# Reading the interface of a minibinder for a DUF6292 protein

The target is a DUF6292 domain-containing protein from Amycolatopsis.

Target sequence: MPSVLDTHLDQELALTRGLRGYVSEVATAIGSGGEACTFDFDAPVSAYVALDWRLPAHPGRDVALLWDEAHGWSAAIETHSGEDLIVIAYRGGRPVADPRAVVRFVADVRAGLGSPVPPEPARLTRDELTALLAPYRRPDAR

Starting binder, 63 residues: QSEKEFEELRRKFELFRSAIRKLIKALEEAGEEELAEEARKFKRSAQSRYRKFVREWRRRLRQ

Folding the sequences together gives this model.
């Protein structure tokens, strides 16, 4: 029987492979790529995607796409230094949305649509999140 | 002392962001789209990794 430690490590690898695959697929779908993505696996689990464009309403500030397990996808403007983020729109709905739905969200944000009011936070367990991300897993080293 | 080093890194990164944006714009205006795309990829990667470093550094200060 596997030890409790071995089971915990397997669950962490499944989550990290799933999230990396998911966010990378979304980043590619919106015209960015895996090189633009970074992750934080401490609670709350989150990701950041750098983008190449700015919004007419915020011409001096870069835009980023954010994800976290409680609130899902959001768009934010960066400060001049790139240290702080101001969320300008949340997608809402399920945190692990189909990548096509995220593409639509980005298009809405570019059209000046969206609300900065955070949605009701999801209360996913780590097992639930891992299961939702399972279709997106990528092999390491591949 | 490490705070001074972080402040210097912040200033250097701000200079980098400004310079790389100007380079990208100049490449686009020159019609050098392939090189412009490589520069944009580099900028996205650097921005994402810098943001992660800042987040991790701030977490250590709160501990």
């Amino acid at each position: 029987m596997p030890s409790v430690l071995d089971t915990h490590l397997d669950q962490e690898l499944a989550l990290t492979r799933g999230l990396r695959g998911y966010v990378s697929e979304v980043a590619t779908a919106i015209g960015s790529g895996g090189e633009a993505c970074t992750f934080d696996f401490d609670a709350p689990v989150s990701a950041y995607v750098a983008l190449d464009w700015r919004l007419p309403a915020h011409p001096g500030r870069d835009v980023a796409l954010l994800w976290d397990e409680a609130h899902g996808w959001s768009a934010a403007i960066e400060t001049h230094s790139g240290e702080d983020l101001i969320v300008i729109a949340y997608r809402g709905g399920r945190p692990v949305a189909d990548p096509r739905a995220v593409v639509r969200f980005v298009a809405d944000v570019r059209a000046g649509l969206g609300s900065p009011v955070p949605p009701e936070p999801a209360r996913l367990t780590r097992d639930e999140l891992t299961a939702l991300l399972a279709p997106y897993r990528r092999p390491d080293a591949r | 002392q490490s705070e001074k080093e972080f402040e210097e890194l912040r200033r250097k990164f701000e200079l980098f962001r400004s310079a790389i944006r100007k380079l990208i714009k100049a490449l686009e205006e020159a019609g050098e789209e392939e090189l412009a795309e490589e520069a944009r990829k580099f900028k996205r990667s650097a921005q994402s990794r810098y943001r992660k470093f800042v987040r991790e550094w701030r977490r250590r200060l709160r501990q």

Every structure and binding effect here is a computational prediction, with no experimental measurement behind it.

The binder has two helices. Helix 1 meets the target loop containing H80, S81 and E83, and its R17 forms salt bridges with target D62 and E78. Helix 2 crosses target A36, T38, Y48 and A50, setting basic side chains against the surrounding acidic ones.

Mutations always refer to the binder. Each candidate is built from the incumbent, the best design so far, and compared with it.

## E14Q and R17S

Per the model, this pair probably lowers affinity. Serine is too short and lacks the charge to replace R17's salt bridges with target D62 and E78. The binder settles differently, with Q14 leaving target H80 and S81 to hydrogen-bond with target R20. The starting design stays.

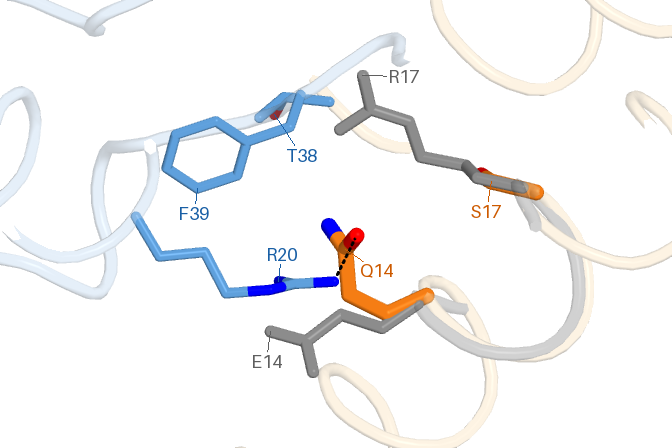
R17S and E14Q near target R20, T38 and F39, with the old binder overlaid on the new pose (old side chains gray, new orange, target blue). Dashes in these pictures mark polar contacts in a single prediction; the text counts only contacts that most of the models share.

## R10E and R44F

In a word, the prediction is worse, and by a wide margin. R10 pairs with target E83, and R44 with target E35 and D52. Glutamate invites repulsion, while phenylalanine cannot form salt bridges. The candidate has no reliable pose, so these explanations are inferences.

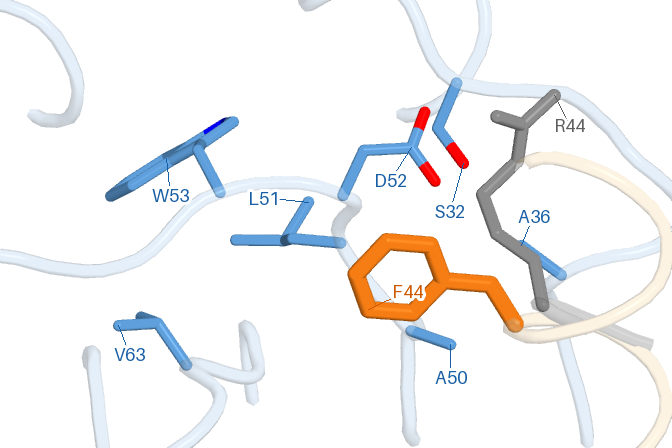
R44F overlaid on the earlier pose, near target S32, A36, A50 and D52.

## Q47I and R49P

This candidate shows sharply reduced predicted binding. Q47 only grazes the target, while R49 rests against target T38 and hydrogen-bonds to the backbone of target E35. No dependable pose emerges. Proline may disrupt helix 2, though isoleucine near target D62 and E78 could also contribute.

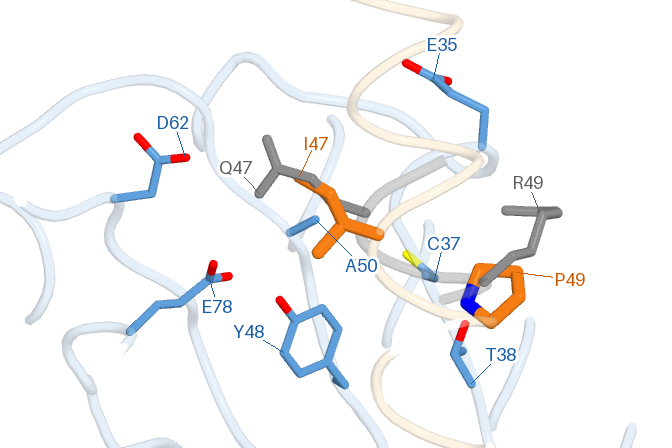
Q47I and R49P with target E35, T38, Y48, D62 and E78.

## R44M and R59Y

Following these mutations, the modelled complex is far less stable. M44 retains much of arginine's packing but loses the salt bridges to target E35 and D52. Y59 gives up the one to target D40, and binder S48 loses hydrogen bonds to the target backbone. Packing alone seems a poor substitute for charge pairing.

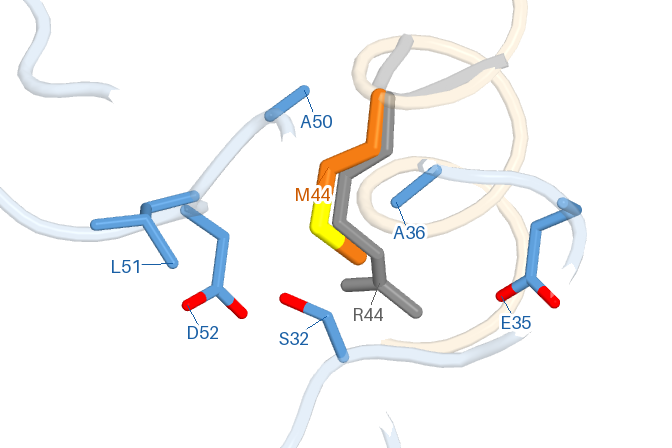
R44M among target S32, E35, A36, A50 and D52.

## R40E and R55M

The model suggests that these mutations weaken affinity. R40 lies against target D52, whereas E40, sharing that aspartate's charge, has no lasting contact. M55 surrenders the salt bridge to target D40 and, in a changed pose, meets target A50 and D52. Both mutations remove positive charge facing an acidic surface, a plausible cost.

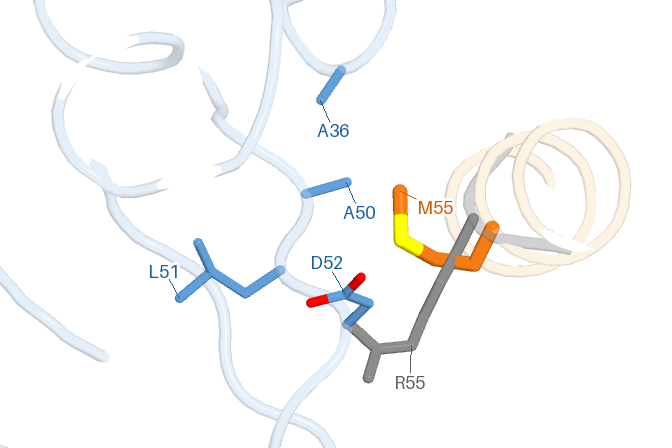
R55M near target A50 and D52, with the old binder overlaid on the new pose.

## E14Q and S48A

The one-word prediction is better. A48 gives up serine's hydrogen bonds to target A36 and T38 but stays against target A36 and Y48. Q14 now hydrogen-bonds to the backbone of target H80. Alanine favors helices and has no hydroxyl to satisfy on burial, which may help, although neither mutation is isolated. This candidate becomes the incumbent.

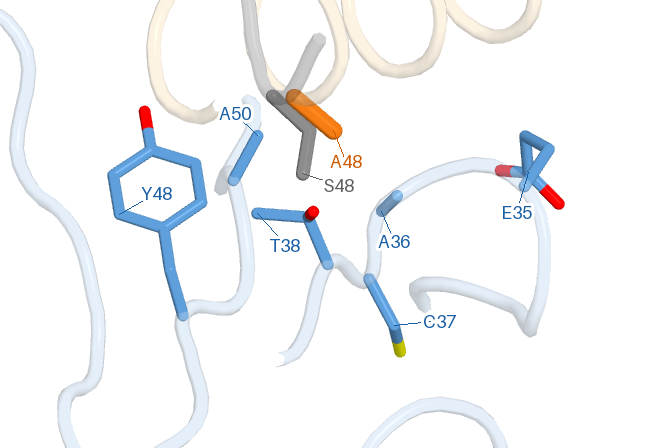
S48A beside target A36, T38 and Y48.

## R10E and R51L

Predicted binding falls steeply for this candidate. R10E again puts an acid where arginine paired with target E83. R51 lies along target T38, Y48 and L85 while hydrogen-bonding to that glutamate's backbone, something leucine's side chain cannot do. Without a trustworthy pose, the two effects cannot be separated.

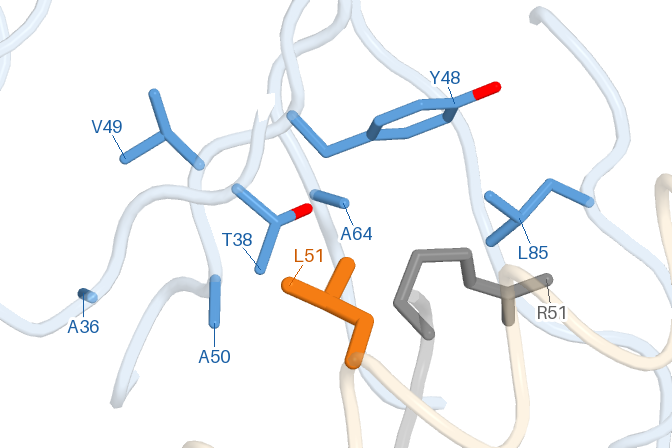
R51L with target T38, Y48 and L85.

## Q14E and R60A

After this pair, the computed complex is about equally stable. E14 trades glutamine's hydrogen bond to the backbone of target H80 for a faint touch, and position 60 has no persistent contact either way. That bond appears dispensable. The incumbent stays.

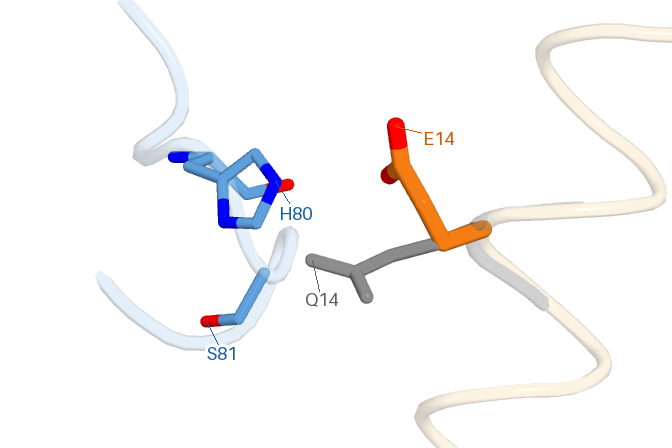
Q14E beside target H80 and S81.

## R21Q and R40N

According to the model, affinity probably drops a great deal. R21 leans against target R54 despite their like charges, and Q21 loses that contact. N40 hardly reaches target D52, where R40 rested. Any relief from repulsion seems outweighed by lost packing or lost attraction to an acidic surface.

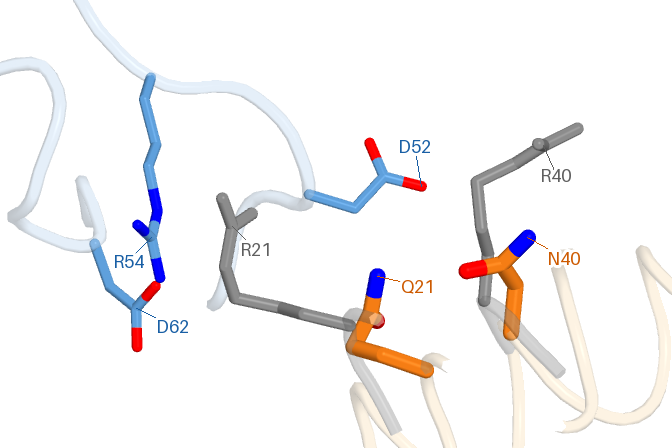
R21Q and R40N with target D52, R54 and D62.

## K41E and A48G

Summed up briefly, the forecast is much worse. K41 lies against target E35, but the like-charged E41 keeps no stable contact. G48 lacks the methyl group that met target A36 and Y48, and only brushes target S81 and G82 in an altered pose. Glycine may also loosen the helix.

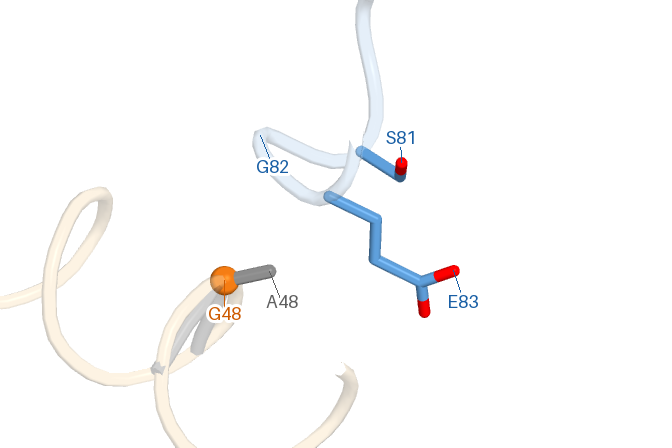
A48G near target S81, G82 and E83, with the old binder overlaid on the new pose.

## R17Y and A48L

This candidate displays greatly reduced binding in the model, which finds no convincing pose. Tyrosine cannot reproduce R17's salt bridge with target D62, and leucine may overfill the space alanine occupies against target A36 and Y48. Either could account for the loss.

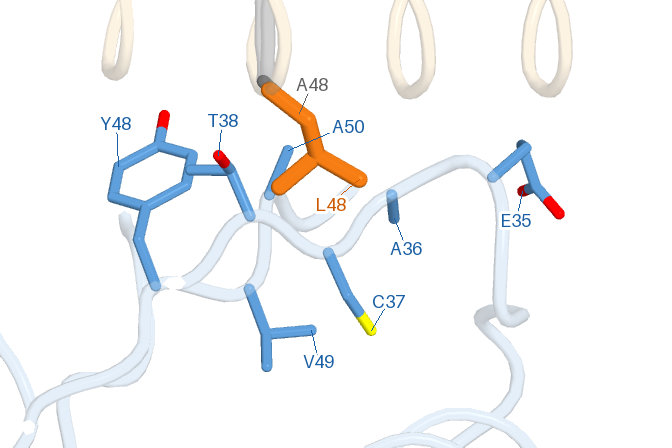
A48L overlaid on the earlier pose, among target A36, T38, Y48 and A50.

## E3R and Q47K

With these mutations, the complex is predicted to be more stable. Q47's hydrogen bond to target E78 gives way to K47's salt bridges with target D62 and E78, plus packing against target A50. Position 3 has no regular contact before or after. Lysine offers the more direct explanation, but R3 could help through overall charge. Both carry forward.

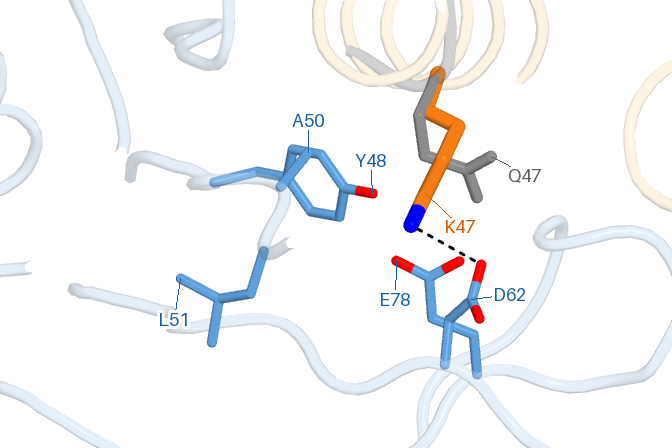
Q47K with target A50, D62 and E78.

## Q14E and R55N

Per the model, this combination probably boosts affinity. Position 14 rests against target H80 and S81 either way. N55 drops arginine's salt bridge to target D40 and hydrogen bond to the backbone of target F39, while binder K52 and R59 gain packing against target T38 and D42. These mixed changes do not clearly explain the gain. The candidate becomes the incumbent.

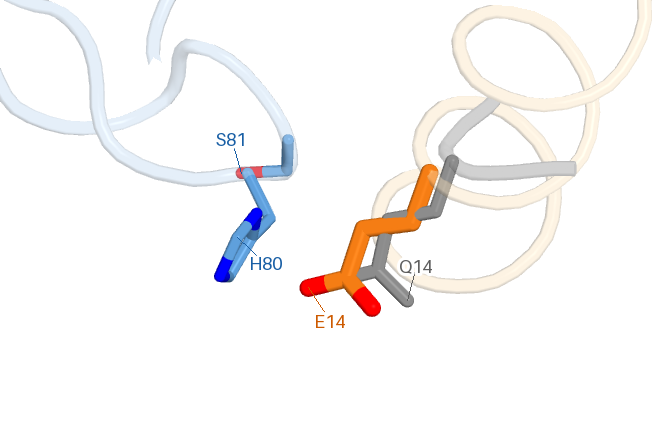
Q14E next to target H80 and S81.

## R17Q and K47Q

The prediction, in short, is far worse. Both R17 and K47 form salt bridges with target D62 and E78, and neutral glutamines cannot. The binder adopts another pose, bringing Q17 and Q47 to target D40. This suggests that the charge pairs help hold the helices in place.

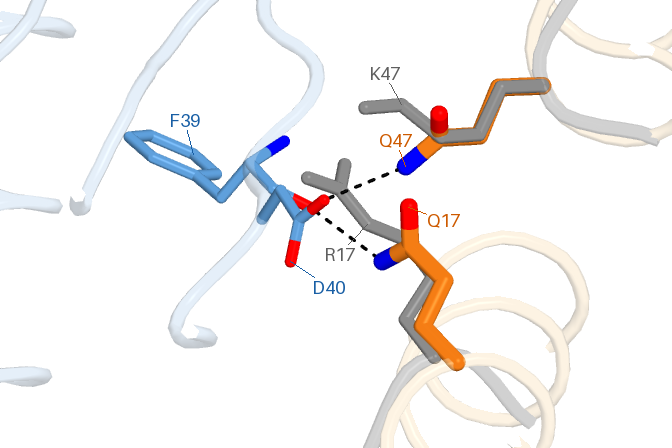
R17Q and K47Q near target F39 and D40, with the old binder overlaid on the new pose.

## F13H and W57Y

This candidate shows improved predicted binding. Position 13 only skims target S81 as either residue, and position 57 has no sustained contact. Binder K47 gains a hydrogen bond to the backbone of target L51 but loses its salt bridge to target E78. The contacts leave the improvement unexplained. Both mutations carry forward.

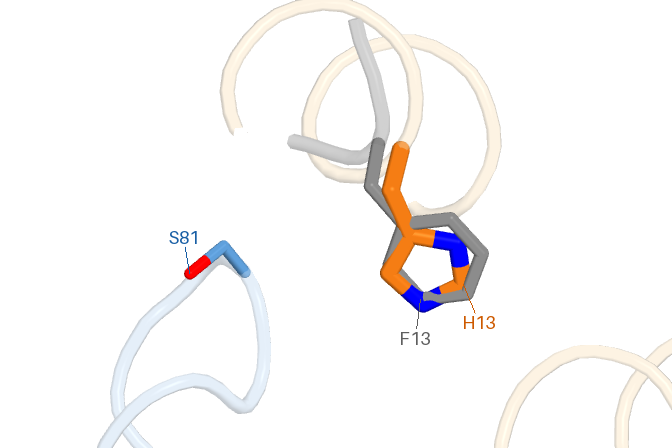
F13H beside target S81.

## S45R and K47Q

Following this pair, the modelled complex is about as stable as before. R45 meets target E35, as serine did. Q47 stays against target A50 and hydrogen-bonds to target Y48, giving up lysine's links to target D62 and L51. R45 may compensate, or K47's charge may be expendable while R17 remains. The incumbent stays.

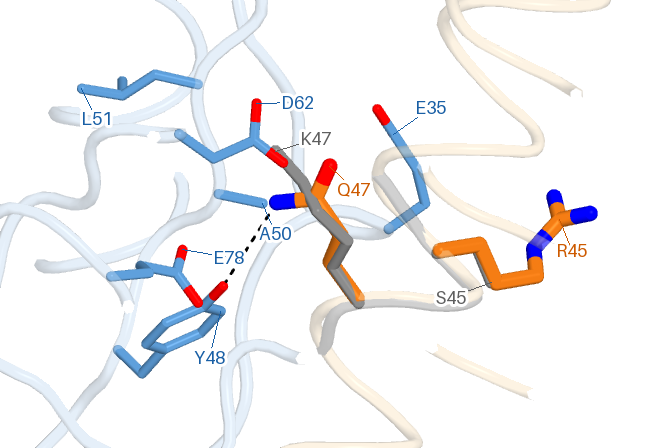
S45R and K47Q with target E35, Y48, A50 and D62.

## The final design

The best design overall carries E3R, F13H, Q47K, S48A, R55N and W57Y, with position 14 back at glutamate. It is predicted to bind far better than the start, with a confidently modelled interface.

Final sequence: QSRKEFEELRRKHELFRSAIRKLIKALEEAGEEELAEEARKFKRSAKARYRKFVNEYRRRLRQ

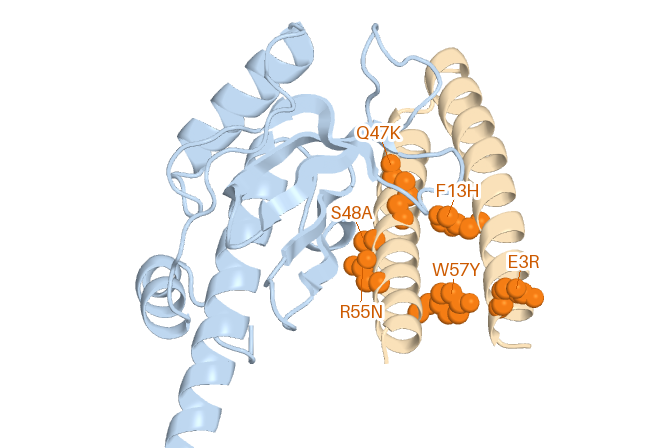
The final complex, target pale blue and binder pale orange, with side chains that differ from the start as orange spheres.

## What this target wants

The predictions favor long, basic side chains facing the target's acids: R17 at target D62 and E78, R44 at target E35 and D52, and R10 at target E83. They also favor keeping R21, R40, K41 and R51. Every candidate that replaces one of these fares worse, though mutations always come in pairs, so individual contributions remain uncertain.

At position 48, against target A36 and Y48, the predictions favor small alanine, while candidates with glycine or leucine do badly. Lysine suits position 47, although glutamine is tolerated alongside R45. Position 14 accepts glutamate or glutamine, and position 55 can do without its salt bridge.

The predictions argue against placing acids opposite target E35, D52 or E83, putting proline within helix 2, and trading the central arginines for uncharged side chains.